Designing a minibinder against a DUF4274 domain-containing protein

A tryptophan on a target helix presents its broad ring to the binder, with leucines nearby and polar and charged residues around them. The target is a DUF4274 domain-containing protein from Weeksellaceae, possibly just one domain of it, and the binder is an 88-residue helical miniprotein.

Target sequence: MNITNQQQDFINTHFHEGIQQSELDESIFRALKTTEELHYLATHHNWDNGVKVLQWIVESPICSEAIALELFWLAQPQDFQQCKLDITLQDEYLNEVFTLLKTILKNYPDNFYKKQVVSLIRHHFMKMSSLFPTGFIRKPMAKTAMCTTKRMT

Starting binder sequence: RRLTKKEREERAFKNASAFFKELIENADEEEREELYELLKKEYERFTKTSKKNLSFEEFVEKLKSGEDPEFFSSLIRVIALFEKRLSR

Folding the sequences together gives this model.
């Protein structure tokens, strides 16, 4: 469950305070070799800094079901329930978060994360969607502006 | 406005708890028995690591309530394991 102090220091140096999204190094991210390091990175991530690191995590073959599911709920999927999955959102940050959600929704049922029971959770999402008009996330959101499509200028 | 870390965790847990309650409501008797076995295992794990004095029933109510984010990781583990059992 825990990672070493050396692993923590490495992650903090390369991914946390003082590091802008444009400074993030994907090759350094790919050097992380354990699921526990990915969990530490995900749980210490400051969402105000953007979600590029989280996108890398959910695309990583060593990401676990639990990490992906935790990030799914942290990304506030209920705020996107009115969005068709094939749209691009106007707000750049919200579009990055929407992309993260779509990646998890694609990868989870396709057994991308640790071959065991990943596909079943998507199956439950699909079953629940058939019972509700707006799918898994069915609460009407007064904040439908989150689904605003990219504007033509 | 972006959510603070606390707000994000609170909303995440609340909505994951709502999903969990729907899983319980839609589970058949066998699935419910499986789910409660997983809940008992997570309760034992939680009490060993957290040192909190909760009964099992109080623990389950905390997972269902969506009101205390320190139970979020426990809820996520139970959901993930339950989905694993259903794939068999």
């Amino acid at each position: 469950m825990n990672i070493t102090n050396q692993q923590q220091d490495f992650i903090n140096t390369h991914f946390h305070e003082g590091i802008q999204q444009s400074e993030l190094d994907e090759s350094i991210f790919r050097a992380l070799k354990t699921t526990e390091e990915l969990h530490y990175l995900a749980t210490h991530h400051n969402w105000d800094n953007g979600v590029k690191v989280l996108q890398w995590i959910v695309e990583s073959p060593i990401c676990s079901e639990a990490i992906a599911l935790e990030l799914f709920w942290l990304a506030q999927p209920q705020d996107f329930q009115q969005c068709k999955l094939d749209i691009t959102l106007q707000d750049e940050y919200l579009n990055e978060v929407f992309t993260l959600l779509k990646t998890i929704l694609k990868n989870y049922p396709d057994n991308f994360y640790k071959k065991q029971v990943v596909s079943l959770i998507r199956h439950h999402f699909m079953k629940m969607s058939s019972l509700f008009p707006t799918g898994f996330i069915r609460k009407p959101m007064a904040k439908t502006a989150m689904c605003t499509t990219k504007r033509m200028t | 406005r972006r959510l603070t870390k606390k707000e994000r965790e609170e909303r995440a847990f609340k909505n994951a708890s709502a999903f969990f309650k729907e899983l319980i409501e839609n589970a058949d008797e066998e699935e419910r028995e499986e789910l409660y076995e997983l809940l008992k295992k997570e309760y034992e794990r939680f009490t060993k690591t957290s040192k909190k004095n909760l009964s099992f029933e109080e623990f389950v109510e905390k997972l269902k309530s969506g009101e205390d984010p320190e139970f979020f990781s426990s809820l996520i583990r139970v959901i993930a394991l339950f989905e694993k059992r259903l794939s068999r």

All structures and binding outcomes here come from computation, not measurement. Each mutant is made from the best design so far, called the reference, and compared with it. Edits always refer to the binder.

Mutant 1 is R11Q/I76F. Binder R11, in helix 1, hydrogen-bonds to target Q76 and forms a salt bridge with target D79. Binder I76, in helix 4, rests against target A66 and L69. Calculations indicate that the pair strongly disfavors complex formation. The glutamine keeps neither polar bond, and the phenylalanine leaves A66 for target E70 and W73 as the binder shifts. Lost charge, added bulk or both could be responsible.

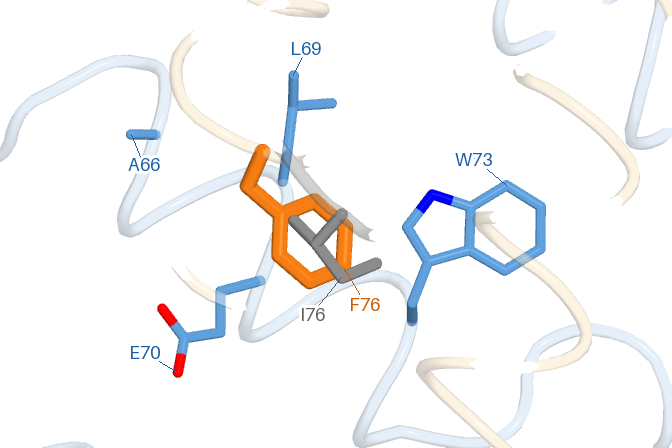
I76F beside target A66, L69, E70 and W73, with the old side chain gray, the new one orange and target residues blue. The close-ups each come from a single predicted structure, whose polar contacts are dashed; the text goes by what most predictions agree on, which may be fewer bonds.

Mutant 2 is I79A/K84M, both in helix 4. Binder I79 grazes target L69 and I121, while binder K84 lies against target Q116. These edits are expected to lower affinity. The alanine makes no lasting contact, and the methionine only brushes target E65 and K115. The binder also moves, parting its F72 from target W73, so the cost may arise away from the edited positions.

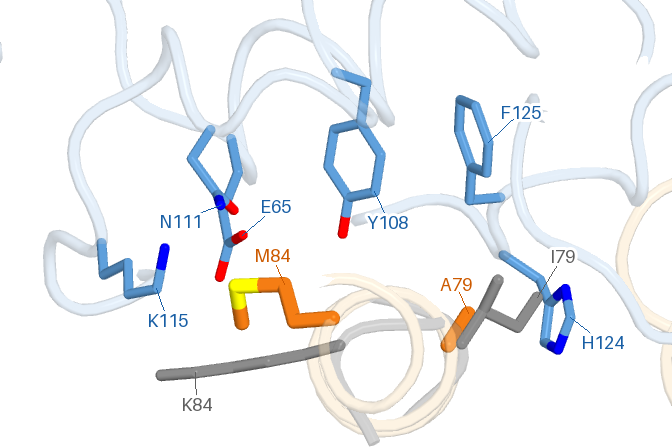
I79A/K84M near target E65, N111 and K115, with the old binder superimposed on the new pose.

Mutant 3 is A12H/N26F, both in helix 1. Binder A12 nestles against target W73 and L74, whereas binder N26 has no regular partner. The combination appears highly detrimental to predicted binding, and the model cannot place the binder reliably. A histidine ring plausibly crowds a space suited to a methyl group, although N26F may contribute.

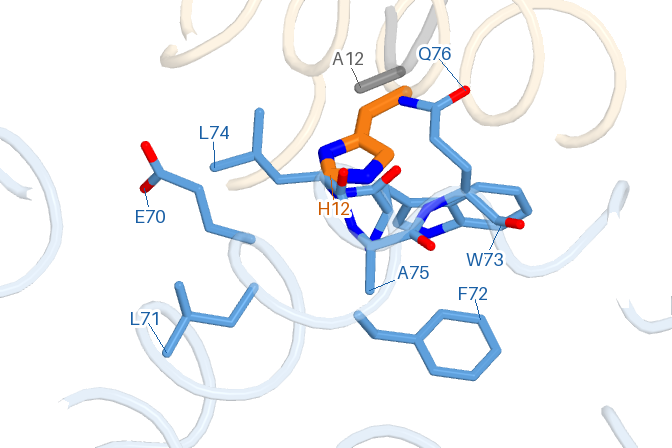
A12H overlaid on the earlier design's pose, near target W73 and L74.

Mutant 4 is N15G/S73T. Binder N15, in helix 1, leans on target W73 and Q78, and binder S73, in helix 4, skims target E70. Introducing both edits is predicted to raise binding, so this mutant becomes the reference. The glycine only grazes W73, and the threonine remains marginal to E70. The binder resettles, moving its E83 from target L120 to F112. Removing the asparagine may let it sit more comfortably, but the contacts offer no clear explanation.

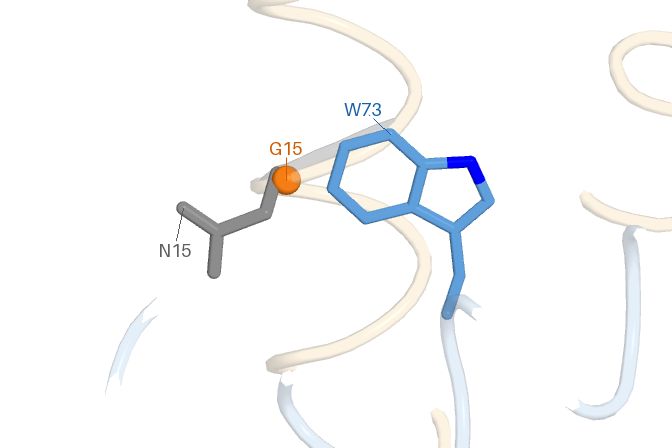
N15G beside target W73, with the old binder superimposed on the new pose.

Mutant 5 is F72L/I76W. In helix 4, binder F72 lies against target E70, W73 and L74, and binder I76 now meets target A66, L69 and E70. In the model, this mutant seems to bind far less strongly than the reference, and no dependable pose emerges. Shrinking one hydrophobic side chain while enlarging its neighbor probably spoils the fit to the target helix.

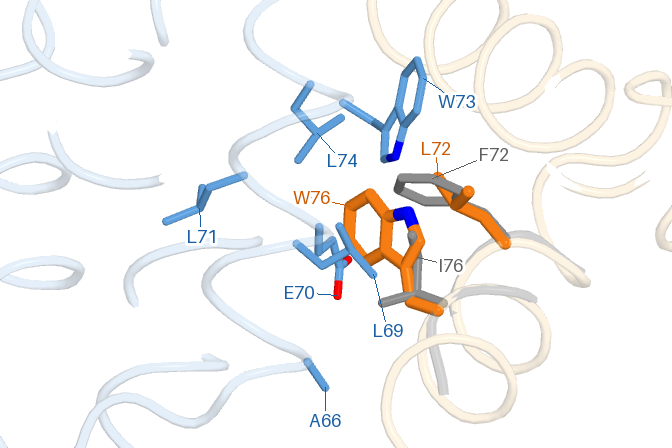
F72L/I76W overlaid on the earlier design's pose, near target A66, L69, E70, W73 and L74.

Mutant 6 is E9D/E83Q. Binder E9, in helix 1, brushes target L74. Binder E83, in helix 4, contacts target F112 and V117 and sits near the like charge of target E65. Calculations indicate that these edits strongly disfavor the complex, leaving its arrangement uncertain. The old contacts do not explain this, since removing a repulsive charge would ordinarily help. Aspartate suits helices less well than glutamate, which might matter at position 9.

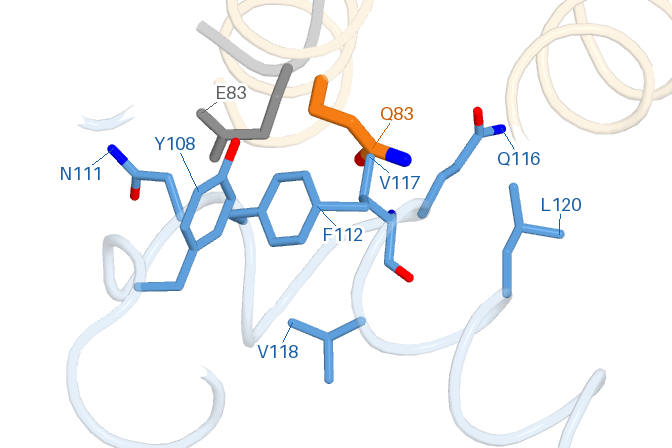
E83Q overlaid on the earlier design's pose, near target N111, F112 and V117.

Mutant 7 is F72Y/L86T, both in helix 4. Binder F72 contacts target E70, W73 and L74, and binder L86 rests on target Q116. The pair is expected to lower affinity sharply. The tyrosine hydrogen-bonds to the backbone of E70 but loses L74, and the threonine has no stable partner. As the binder shifts, its K5 and R11 lose hydrogen bonds to target T43 and Q76, and its R2 leaves target D48. The new bond apparently cannot repay these losses.

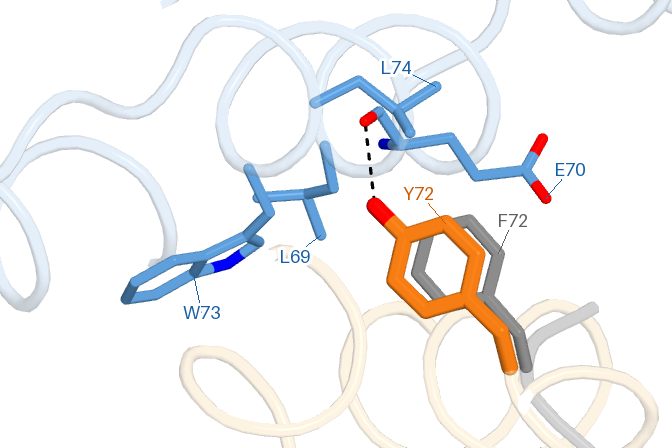
F72Y among target L69, E70, W73 and L74.

Mutant 8 is E9G/F19L, both in helix 1. Binder E9 is at the fringe of target L74, and binder F19 lies against target W73 and L120. The edits appear detrimental to modelled binding. Both new residues keep the same partners, so the cause is not evident from the contacts. Leucine may cover the tryptophan less fully, or glycine may loosen the helix.

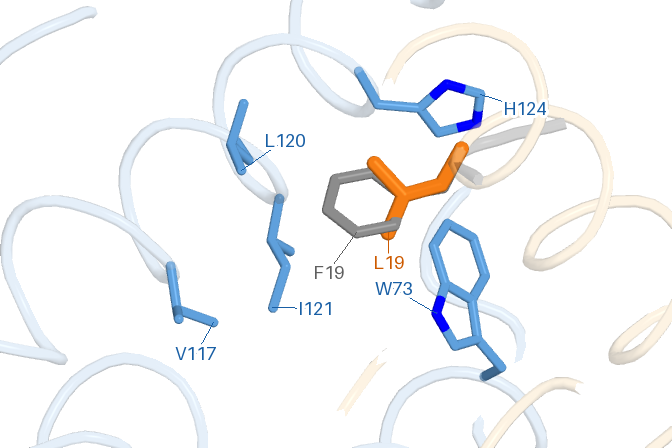
F19L near target W73, V117 and L120.

Mutant 9 is R8K/I76T. Binder R8, in helix 1, contacts target W47 and L74, hydrogen-bonds to the backbone of L74, and bonds through its own backbone to target Q76. Binder I76 sits on target A66, L69 and E70. Introducing these edits is predicted to lower binding greatly. In a shifted pose, lysine retains W47 and Q76 but loses L74, while threonine loses A66. Arginine's longer reach and isoleucine's larger nonpolar surface may both matter.

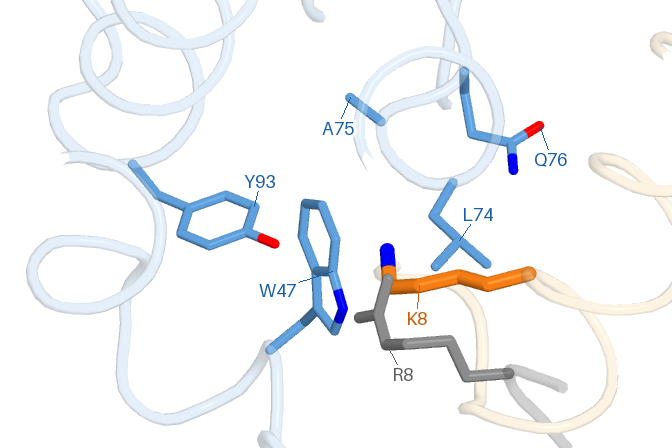
R8K beside target W47, L74, Q76 and Y93.

Mutant 10 is R8Y/I76Y, again replacing the binder arginine that bridges target W47, L74 and Q76 and the binder isoleucine over target A66, L69 and E70. It seems from the prediction that this mutant binds much more weakly than the reference. No trustworthy pose results. A rigid ring probably reproduces neither arginine's hydrogen bonding nor isoleucine's compact fit.

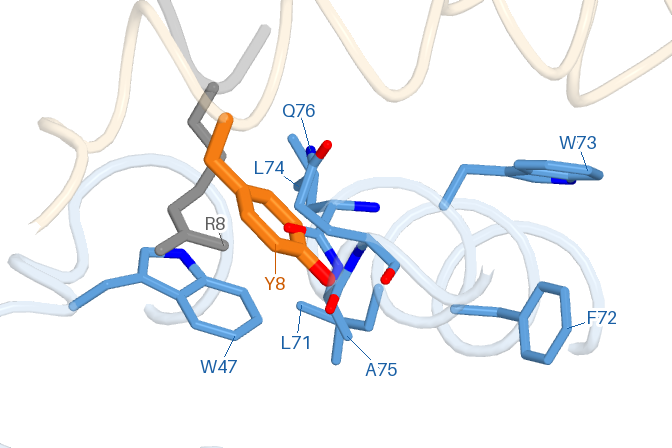
R8Y overlaid on the earlier design's pose, near target W47, L74 and Q76.

Mutant 11 is A12F/F72Q. Binder A12 and F72 both touch target W73 and L74, from helices 1 and 4 respectively. Calculations indicate that the edits strongly disfavor complex formation, and the binder's position is unresolved. A ring added at position 12 apparently cannot replace the one removed at 72. Crowding and a polar amide against this hydrophobic patch are both plausible costs.

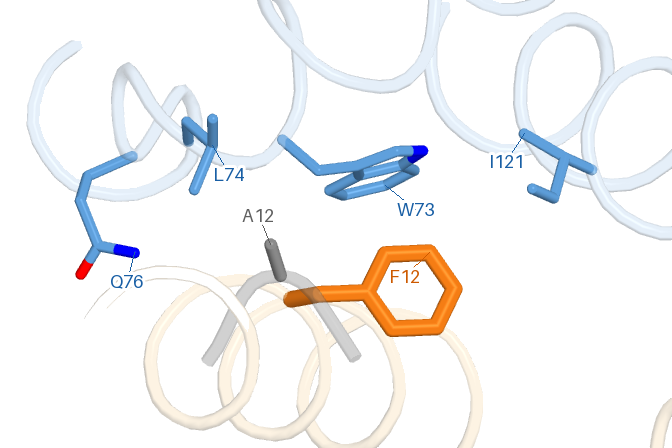
A12F near target W73, L74, Q76 and I121.

Mutant 12 is R2H/R11I. Binder R2, in the N-terminal loop, lies against target D48 and Y93, while binder R11 engages target Q76 and D79. These edits are expected to reduce affinity greatly, and the model finds no convincing placement. Both remove a positive charge near a target aspartate, and isoleucine cannot make the polar bonds of R11, which may explain the loss.

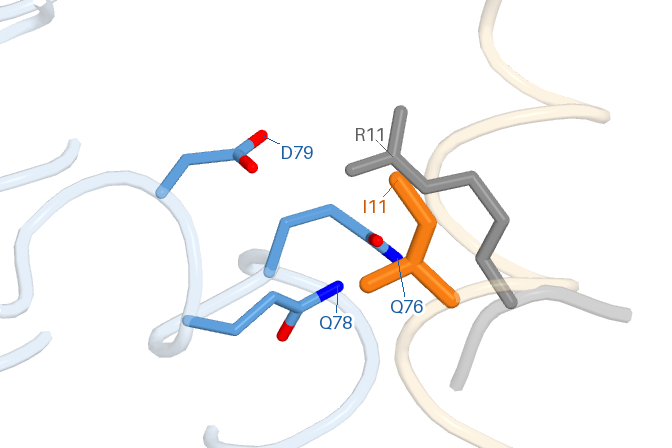
R11I overlaid on the earlier design's pose, near target Q76, Q78 and D79.

Mutant 13 is R2F/F72N. Binder R2 meets target D48 and Y93, and binder F72 covers target E70, W73 and L74. The pair appears very detrimental to computed binding, again without a reliable pose. A small polar asparagine is likely a poor substitute for the ring at position 72, though R2F cannot be cleared.

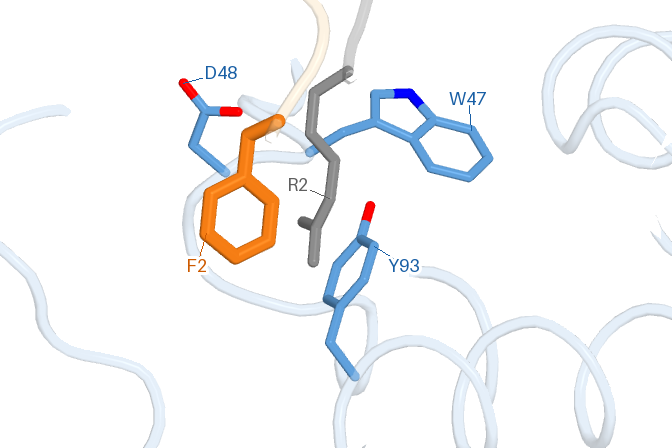
R2F near target W47, D48 and Y93.

Mutant 14 is R2L/L86F. Binder R2 contacts target D48 and Y93, and binder L86 contacts target Q116. Introducing these edits is predicted to leave binding about the same, and the reference stays. The new leucine keeps both partners, while the phenylalanine finds none consistently. With a shift in pose, binder A80 reaches target E65 and binder K5 loses its bond to target T43. Position 2 may therefore not need a charge.

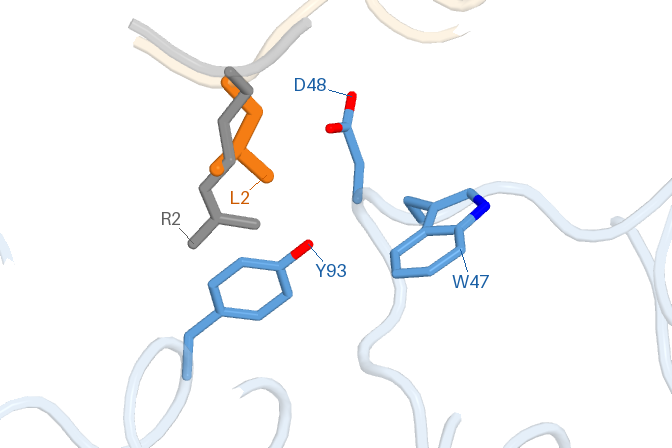
R2L beside target W47, D48 and Y93.

Mutant 15 is N26S/E83Q. Binder N26 has no consistent contact, and binder E83 lies on target F112 and V117, close to the negative charge of target E65. This mutant seems, in the model, to bind more strongly than the reference, and it takes over that role. The serine grazes target K114, and the glutamine hydrogen-bonds to the backbone of target N111. The binder shifts so that its K84 forms a salt bridge with E65, its A80 meets E65 too, and its L86 reaches target Y113. Relief of repulsion is a plausible reason, but E83Q also appears in mutant 6, so the accompanying edit evidently matters.

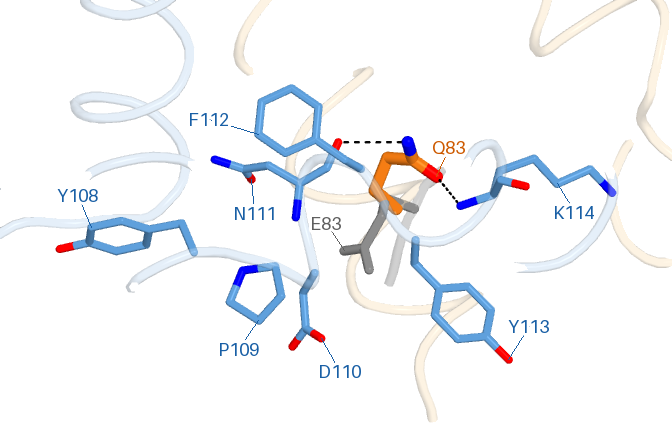
E83Q near target D110, N111, F112, Y113 and K114.

Mutant 16 is R8K/A16L, both in helix 1. Binder R8 engages target W47, L74 and Q76, and binder A16 sits against target W73. Calculations indicate that the pair strongly disfavors the complex, with no pose that can be trusted. Lysine may again fail to reach L74, and leucine may crowd the tryptophan.

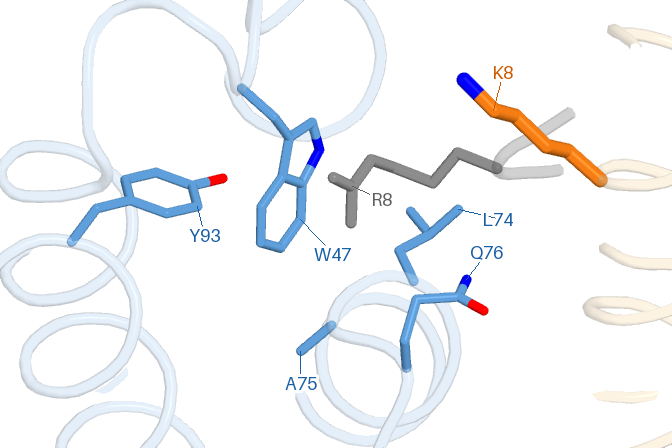
R8K overlaid on the earlier design's pose, near target W47, L74 and Q76.

The best design overall is mutant 15, which carries N15G/N26S/S73T/E83Q. It is predicted to bind far better than the starting design, with a confidently modelled interface.

Final binder sequence: RRLTKKEREERAFKGASAFFKELIESADEEEREELYELLKKEYERFTKTSKKNLSFEEFVEKLKSGEDPEFFTSLIRVIALFQKRLSR

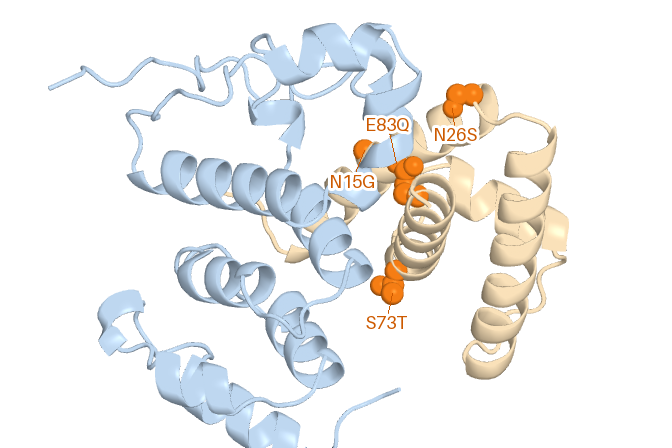
The whole final complex, with the target pale blue, the binder pale orange and side chains that differ from the start as orange spheres.

What this target wants must be inferred cautiously, because every edit comes paired with another. The predictions favor a close hydrophobic fit around target W73 and L74, with small residues at binder positions 12 and 16 and phenylalanines at 19 and 72. Over target A66 and L69, they favor isoleucines at binder positions 76 and 79. They also favor arginine at binder position 8, which reaches the backbone of target L74, and at 11, although that residue keeps only its nonpolar contact with target Q76 in the final model.

Toward the edge of the site, the predictions favor a neutral hydrogen-bonding residue at binder position 83, alongside serine at 26, and a lysine at 84 facing target E65. Binder E31 adds a salt bridge to target K114, an interaction no edit tests. Binder positions 2 and 86 allow some variation. The changes to avoid, on these predictions, are added bulk at binder positions 12 and 16, rings or threonine at 76, and replacement of binder R8, R11 or F72, even with a close chemical relative.